The target was a ParA family protein from Enterococcus: MVAKKYVIGNFKGGVGKSTCAQMLGFESAVNEGKRTLIIDLDMQGNTSDVMNLTHMNFTNEEGGGEGEPIVYENTVTDVLINNLPPKEAVYKVINNLYILPADMSFEMYDDWIKGQYNDSLSQFKYMKEKLEPLFDEFDVIYLDVPPSISVYSKSAMYIADWAIVVLQTQVKSMRNAMQYLEYMDFFVKEFDT

The starting binder was a nanobody, numbered sequentially rather than by an antibody scheme: QVQLVESGGGLVQAGGSLRLSCAVSGRPLSYFSSGWFRQAPGKEREFVATISSVGDRTLYADSVKGRFTISRDTAKNMVFLQMNSLKIEDTALYYCAVSLTRNTKLFAQGQYVNYWGQGTQVTVSS

Predicted structure:
Amino acid sequence: MVAKKYVIGNFKGGVGKSTCAQMLGFESAVNEGKRTLIIDLDMQGNTSDVMNLTHMNFTNEEGGGEGEPIVYENTVTDVLINNLPPKEAVYKVINNLYILPADMSFEMYDDWIKGQYNDSLSQFKYMKEKLEPLFDEFDVIYLDVPPSISVYSKSAMYIADWAIVVLQTQVKSMRNAMQYLEYMDFFVKEFDT
Amino acid sequence: QVQLVESGGGLVQAGGSLRLSCAVSGRPLSYFSSGWFRQAPGKEREFVATISSVGDRTLYADSVKGRFTISRDTAKNMVFLQMNSLKIEDTALYYCAVSLTRNTKLFAQGQYVNYWGQGTQVTVSS
Repeated sequence: MVAKKYVIGNFKGGVGKSTCAQMLGFESAVNEGKRTLIIDLDMQGNTSDVMNLTHMNFTNEEGGGEGEPIVYENTVTDVLINNLPPKEAVYKVINNLYILPADMSFEMYDDWIKGQYNDSLSQFKYMKEKLEPLFDEFDVIYLDVPPSISVYSKSAMYIADWAIVVLQTQVKSMRNAMQYLEYMDFFVKEFDT
Repeated sequence: QVQLVESGGGLVQAGGSLRLSCAVSGRPLSYFSSGWFRQAPGKEREFVATISSVGDRTLYADSVKGRFTISRDTAKNMVFLQMNSLKIEDTALYYCAVSLTRNTKLFAQGQYVNYWGQGTQVTVSS
């Protein structure tokens, strides 16, 4: 069985993307009982940090103190640039909820992948192929991307089955969401995904 | 575009000290675990020391533990190796290396090193 894959996106930061990723991941894992993976593709690593806080809060035993933090020894950078098997960068957050974390080293991926392949489609296929061993291991995968149109977000759009567009109740946010949907329509037609 | 330039090698008597420096350019040093490998004539290149990209962990080869200290200056984008109580067996070409992994054990394996310096010669005489 292949995981249902979702990209979580918007053109603008600060719209609650990391909070949305946490809430969707928690809902899928806890309330729906699905094996759920969040793949953090944002070099700022905010969702990875939030997942660590979630781990600490939910693994607290006997009252009193916080649980121990996860030590992210391996990140998505290791998987994509250094050919680490992707399962070795997956960490359990809580029952049914897992994270493949990111950090600032992932900034290098843009230049690196463009040095490996001249064309955009090959760049997107590369990320899909490297992450593909995870697709049969989970029921749901959320791809959390930077808030801009980039190789990170485009590769995630290529991989995902569905997109979740994060909105605020402001005129600017509505306009940004419409532009994002227009780009997604172009992307689907351009790359047959 | 990431480049590593070592300096500070030379000739030193056994029991002496040297400090190697590595200037990293092209990207902030905080992106990388950084460290040192060495290769003696006729031998395979071997791990010496590393410091994680976060700076919270170090790892040393058993042969240098207690004698060598790795450090860095992220503001100057430099990595250092302080080598004390030098032995004839420490004679080698010393390479600065960086890796995008924060995992010091993977760094030590050498296959995850993304960028290498040209090397600086350290010669320990009796």

All structures and changes in binding described here were computational predictions, and none was tested by experiment.

## Mutant 1: Y112R

Binder Y112, in CDR3, lay against target N82 and was replaced by arginine. The mutant ranked worse than its parent, the starting design. The arginine touched target L84 instead, and binder T101 and N103 lost hydrogen bonds to target D78 and N74. A flexible, charged side chain may have supported the loop less well than the ring.

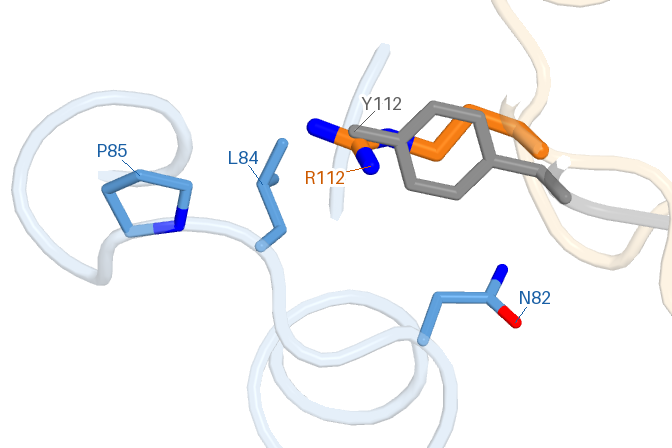
Y112R near target N82, L84 and P85, with the old side chain gray, the new one orange and target residues blue. Dashes in these pictures mark polar contacts in a single prediction; a bond that most other predictions lack is treated as absent in the text.

## Mutant 2: R102Y + N103K

In CDR3, R102 formed a salt bridge with target D103 and a hydrogen bond to the backbone of target Y72, while binder N103 hydrogen-bonded to target N74. Both touched target E73. The substitutions were predicted to weaken binding. K103 preserved the asparagine's contacts, but Y102 retained only the contact with E73, so the lost salt bridge and backbone bond were plausible causes.

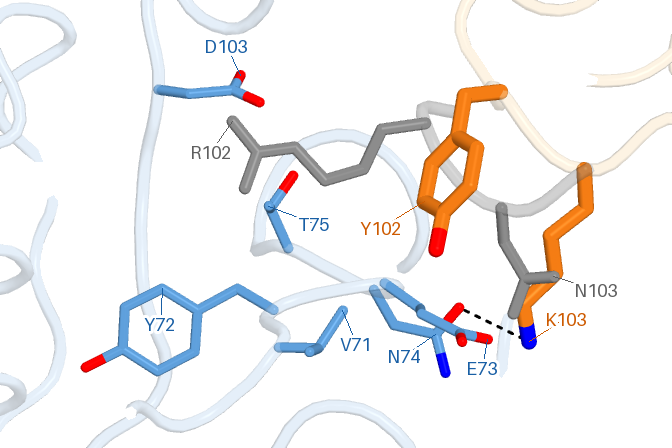
R102Y + N103K beside target Y72, E73, N74 and D103.

## Mutant 3: Y112E + Y115L

The CDR3 tyrosines Y112 and Y115 rested on target N82 and M108, respectively. With glutamate and leucine in their places, the mutant scored far below the parent. No reliable complex could be modelled. Removing two broad rings may have cost too much packing, though their effects could not be separated.

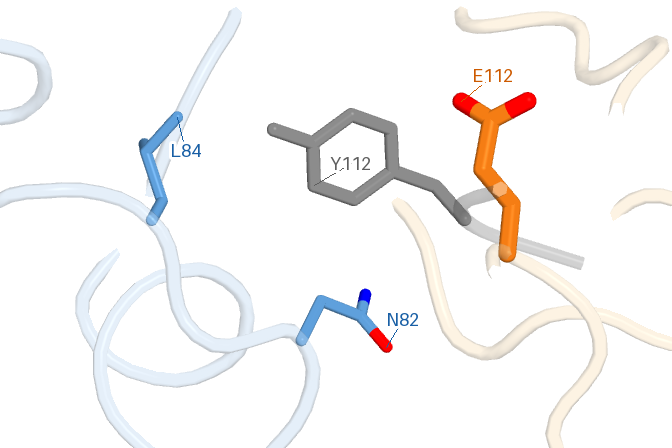
Y112E with target N82 and L84.

## Mutant 4: N103M + Y112L

Nonpolar side chains replaced binder N103, which contacted target E73 and N74, and binder Y112, which met target N82. This mutant ranked worse, and its placement on the target was uncertain. Neither new side chain can donate a hydrogen bond, which may have suited these polar neighbors poorly.

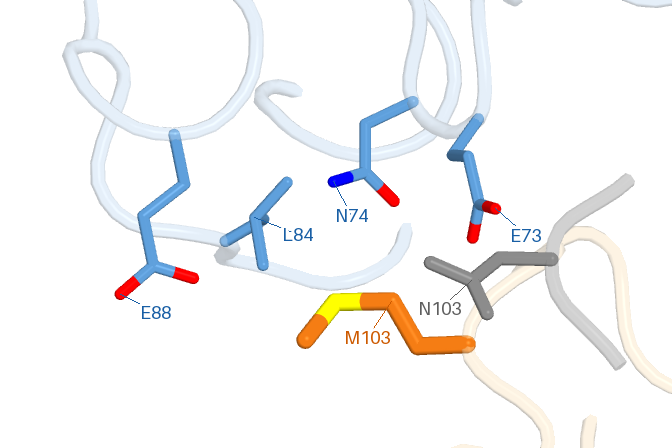
N103M among target E73, N74, L84 and E88.

## Mutant 5: N103G + N114A

Two CDR3 asparagines were cut back: N103, hydrogen-bonded to target N74, and N114, hydrogen-bonded to target N82. The pair was predicted to destabilize the complex greatly. No dependable structure emerged, but loss of both amides and the added flexibility of glycine were possible causes.

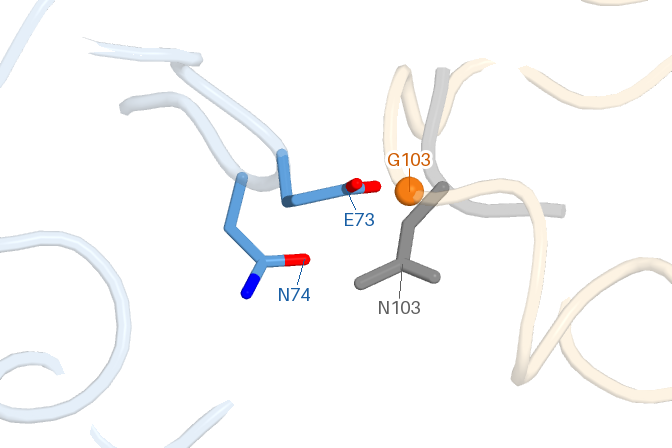
N103G next to target E73 and N74.

## Mutant 6: R57T

Threonine replaced R57 of CDR2, which formed a salt bridge with target E73. The mutant was predicted to bind more weakly. Its contacts could not be assigned with confidence, but a short, neutral side chain cannot supply that charge pair, suggesting that the bridge was useful.

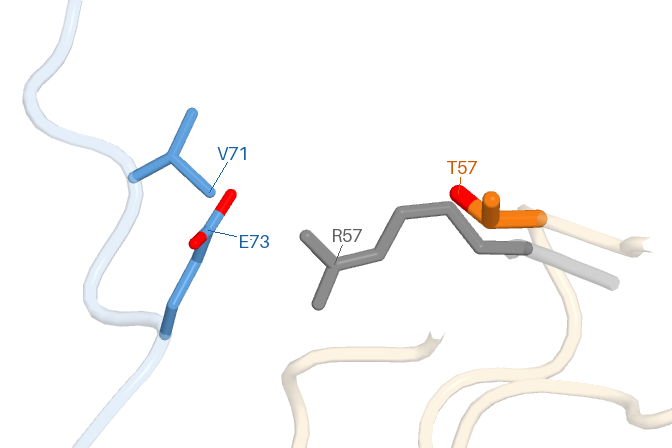
R57T near target V71 and E73.

## Mutant 7: N103E + L106H

Binder N103 contacted target E73 and N74, whereas L106, also in CDR3, only grazed target N74 and L84. Substituting both left the ranking essentially unchanged, and the starting design remained the parent. E103 kept the hydrogen bond to N74 but sat near the like charge of target E88, which H106 brushed. Elsewhere, binder F32 gained contact with target M108 as binder L100 lost it. Such gains and losses may have cancelled.

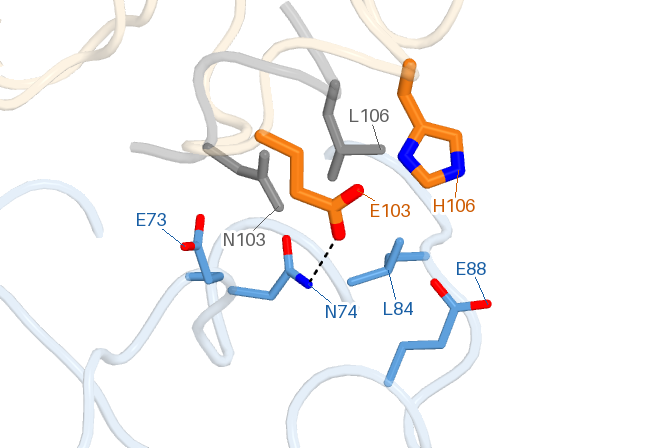
N103E + L106H with target E73, N74, L84 and E88.

## Mutant 8: L100F

Phenylalanine replaced L100 of CDR3, which sat against the target's helical residues T77, I81, S105 and M108. The substitution was predicted to strengthen binding, and this mutant became the parent. F100 touched the same four residues, so its larger ring probably filled this partly hydrophobic patch more completely. Binder R27 and F32 gained packing against target E107 and M108, respectively, and the hydrogen bond to target N74 passed from binder N103 to T101.

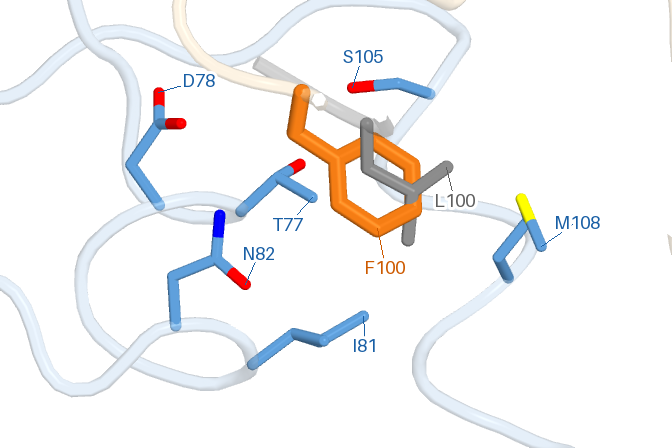
L100F amid target T77, I81, S105 and M108.

## Mutant 9: F100Y

This substitution added a hydroxyl to binder F100, the ring lying against target T77, I81, S105 and M108. The mutant ranked far worse than the new parent and could not be placed reliably. The site may have lacked either room for the hydroxyl or a hydrogen-bond partner to offset its burial.

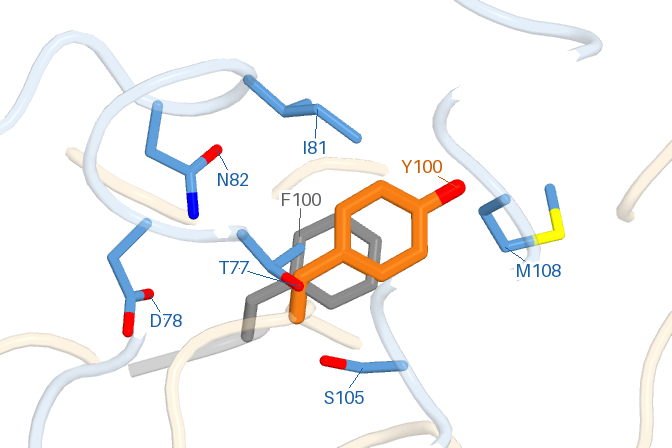
F100Y amid target T77, I81, S105 and M108.

## Mutant 10: T101L + Y112F

Binder T101 hydrogen-bonded to target N74 and made a backbone hydrogen bond with target D78, while binder Y112 now touched target N82 and L84. Replacing both was predicted to weaken binding sharply, and the new contacts were uncertain. Each substitution removed a hydroxyl, and leucine also added bulk at a polar site. Either could have been responsible.

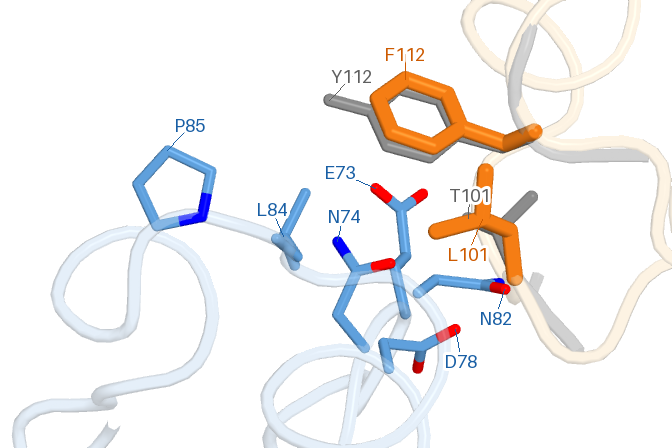
T101L + Y112F laid onto the parent's pose, near target N74, D78, N82 and L84.

## Mutant 11: Y31N

Y31 of CDR1 spanned target M104, S105, E107 and M108 and hydrogen-bonded to E107. With asparagine there, the mutant scored far below the parent. No trustworthy binding geometry was found. Asparagine can form hydrogen bonds, but it was probably too small and polar to cover the two methionines.

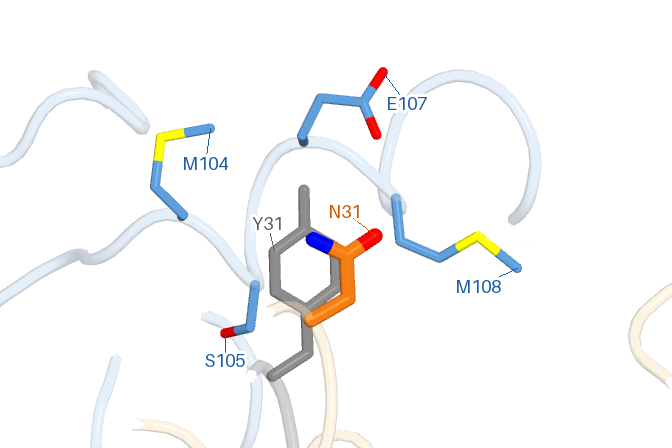
Y31N facing target M104, S105, E107 and M108.

## Mutant 12: Y31L + Y112N

Two binder tyrosines were replaced: Y31, on the target helix bearing M104, E107 and M108, and Y112, beside target N82 and L84. Much weaker binding was predicted, with no well-defined complex. Leucine is hydrophobic but lacks tyrosine's flat face and hydroxyl, which may have mattered at position 31, although Y112N could also have contributed.

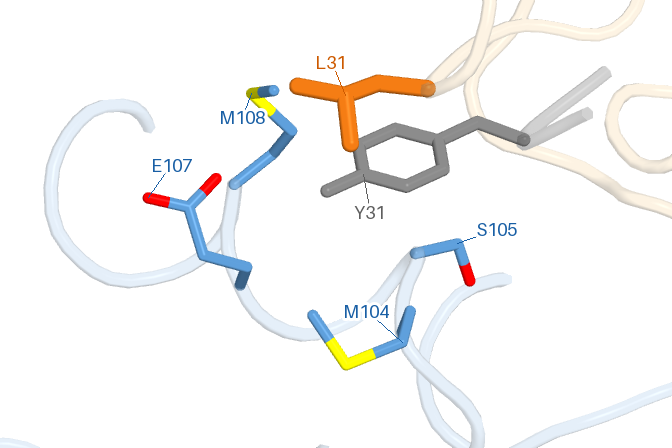
Y31L facing target M104, S105, E107 and M108.

## Mutant 13: Y31R + F100E

Charged residues replaced binder Y31 and F100, whose rings both touched target S105 and M108, with F100 also reaching target T77 and I81. The combination was predicted to destabilize the complex severely. Its structure remained unresolved, but burying charges against methionine and isoleucine would likely be costly, even with target E107 as a possible partner for the arginine.

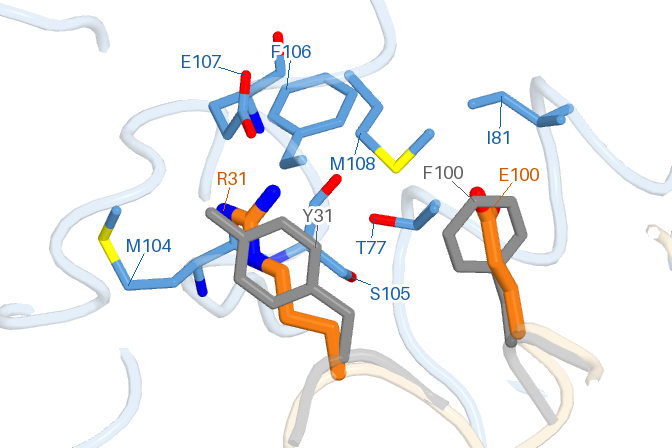
Y31R + F100E laid onto the parent's pose, near target T77, I81, M104, E107 and M108.

## Mutant 14: D56G + N103S

D56 of CDR2 had no persistent target contact, while binder N103 now touched and hydrogen-bonded to target E73. The mutant scored above the parent, and both substitutions were carried forward. G56 likewise made no lasting contact, and S103 touched E73 without the hydrogen bond, so the contacts did not explain the gain. Removing a negative charge from a binder facing an acidic surface may have helped, but neither substitution was tested alone.

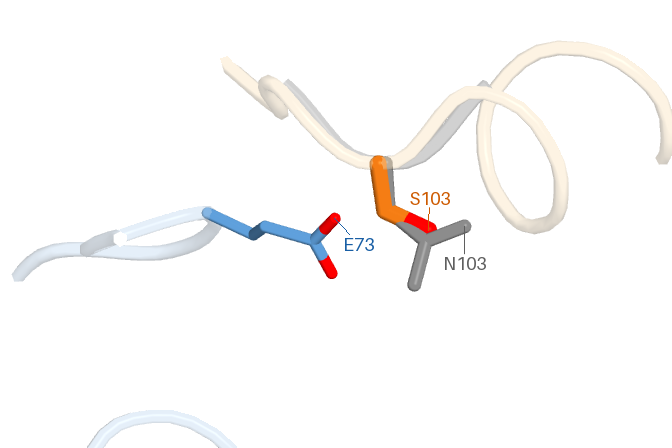
N103S beside target E73.

## Mutant 15: Y31Q

Glutamine replaced binder Y31, which still covered target M104, S105, E107 and M108. This mutant ranked far worse than the updated parent and yielded no convincing arrangement of the complex. Like asparagine, the longer amide was a poor substitute, supporting the inference that this site favored an aromatic ring.

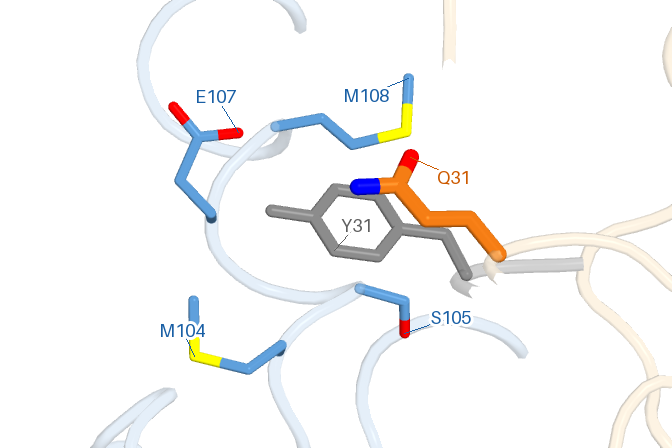
Y31Q facing target M104, S105, E107 and M108.

## Mutant 16: R102K + Q111K

Two CDR3 residues became lysine. R102 formed a salt bridge with target D103 and lay against target E73, sharing a backbone-to-backbone hydrogen bond with it, whereas binder Q111 had no consistent contact. The mutant was predicted to bind more tightly and became the parent. K102 kept all three interactions and K111 added none, leaving the gain unexplained by contacts. Lysine may have fitted position 102 better, or the extra positive charge at 111 may have complemented the acidic site from a distance.

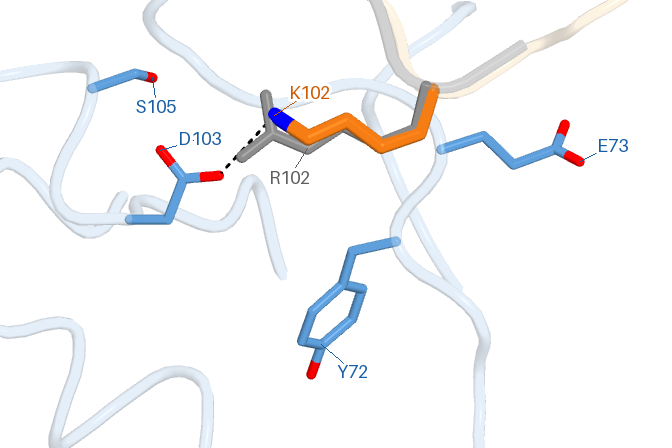
R102K with target Y72, E73, D103 and S105.

## Mutant 17: F100L + Y112N

Binder F100, against target T77, I81, S105 and M108, reverted to leucine. Asparagine replaced binder Y112, which touched target N82 and L84 and made a backbone hydrogen bond with N82. The mutant scored below the parent and was set aside. L100 reached only T77 and I81, and N112 scarcely met N82. The smaller side chains apparently covered less of the target, consistent with the earlier preference for phenylalanine over leucine.

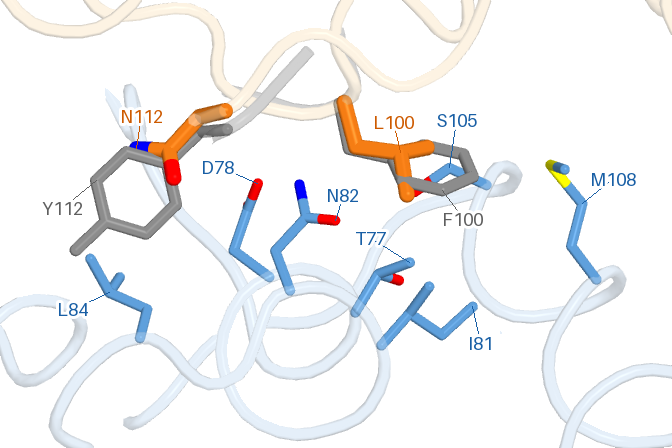
F100L + Y112N with target T77, I81, N82, L84, S105 and M108.

## The resulting design

The best design was mutant 16, which carried D56G + L100F + R102K + N103S + Q111K. It ranked far better than the starting nanobody, and its interface was predicted with confidence.

Its sequence was: QVQLVESGGGLVQAGGSLRLSCAVSGRPLSYFSSGWFRQAPGKEREFVATISSVGGRTLYADSVKGRFTISRDTAKNMVFLQMNSLKIEDTALYYCAVSFTKSTKLFAQGKYVNYWGQGTQVTVSS

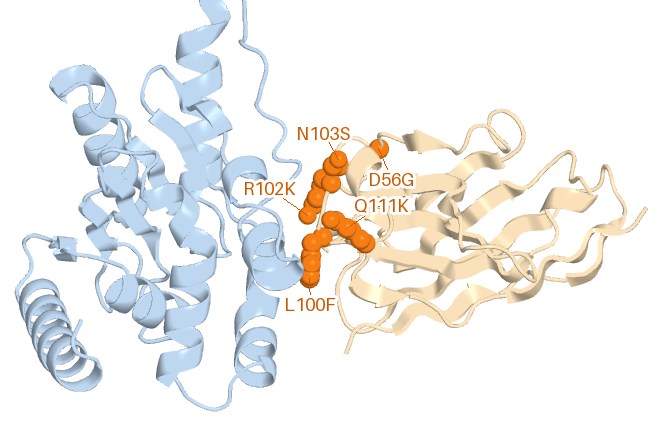
The final complex, with the target pale blue, the binder pale orange and side chains that differ from the start as orange spheres.

The predictions favored two aromatic binder residues on the helical surface around target M108. Position 31 was best served by tyrosine, which combined packing with a hydrogen bond to target E107. Position 100 favored phenylalanine over leucine, and strongly over tyrosine. Binder R27 and Y115 also touched M108, with R27 bridging to E107, while binder Y112 and N114 engaged target N82. Every mutant that replaced Y112 ranked lower, although only Y112R tested that position alone.

Along the target's acidic loops, the favored designs placed positive charges: arginine at binder position 57 for target E73, and lysine or arginine at 102 for target D103. Binder T101 supplied hydrogen bonds to target N74 and D78, and position 103 accepted serine or glutamate in the combinations tried. The predictions argued against amide side chains at 31, a hydroxyl on the ring at 100, charges in place of both rings, and removal of the salt bridges to the acidic loops.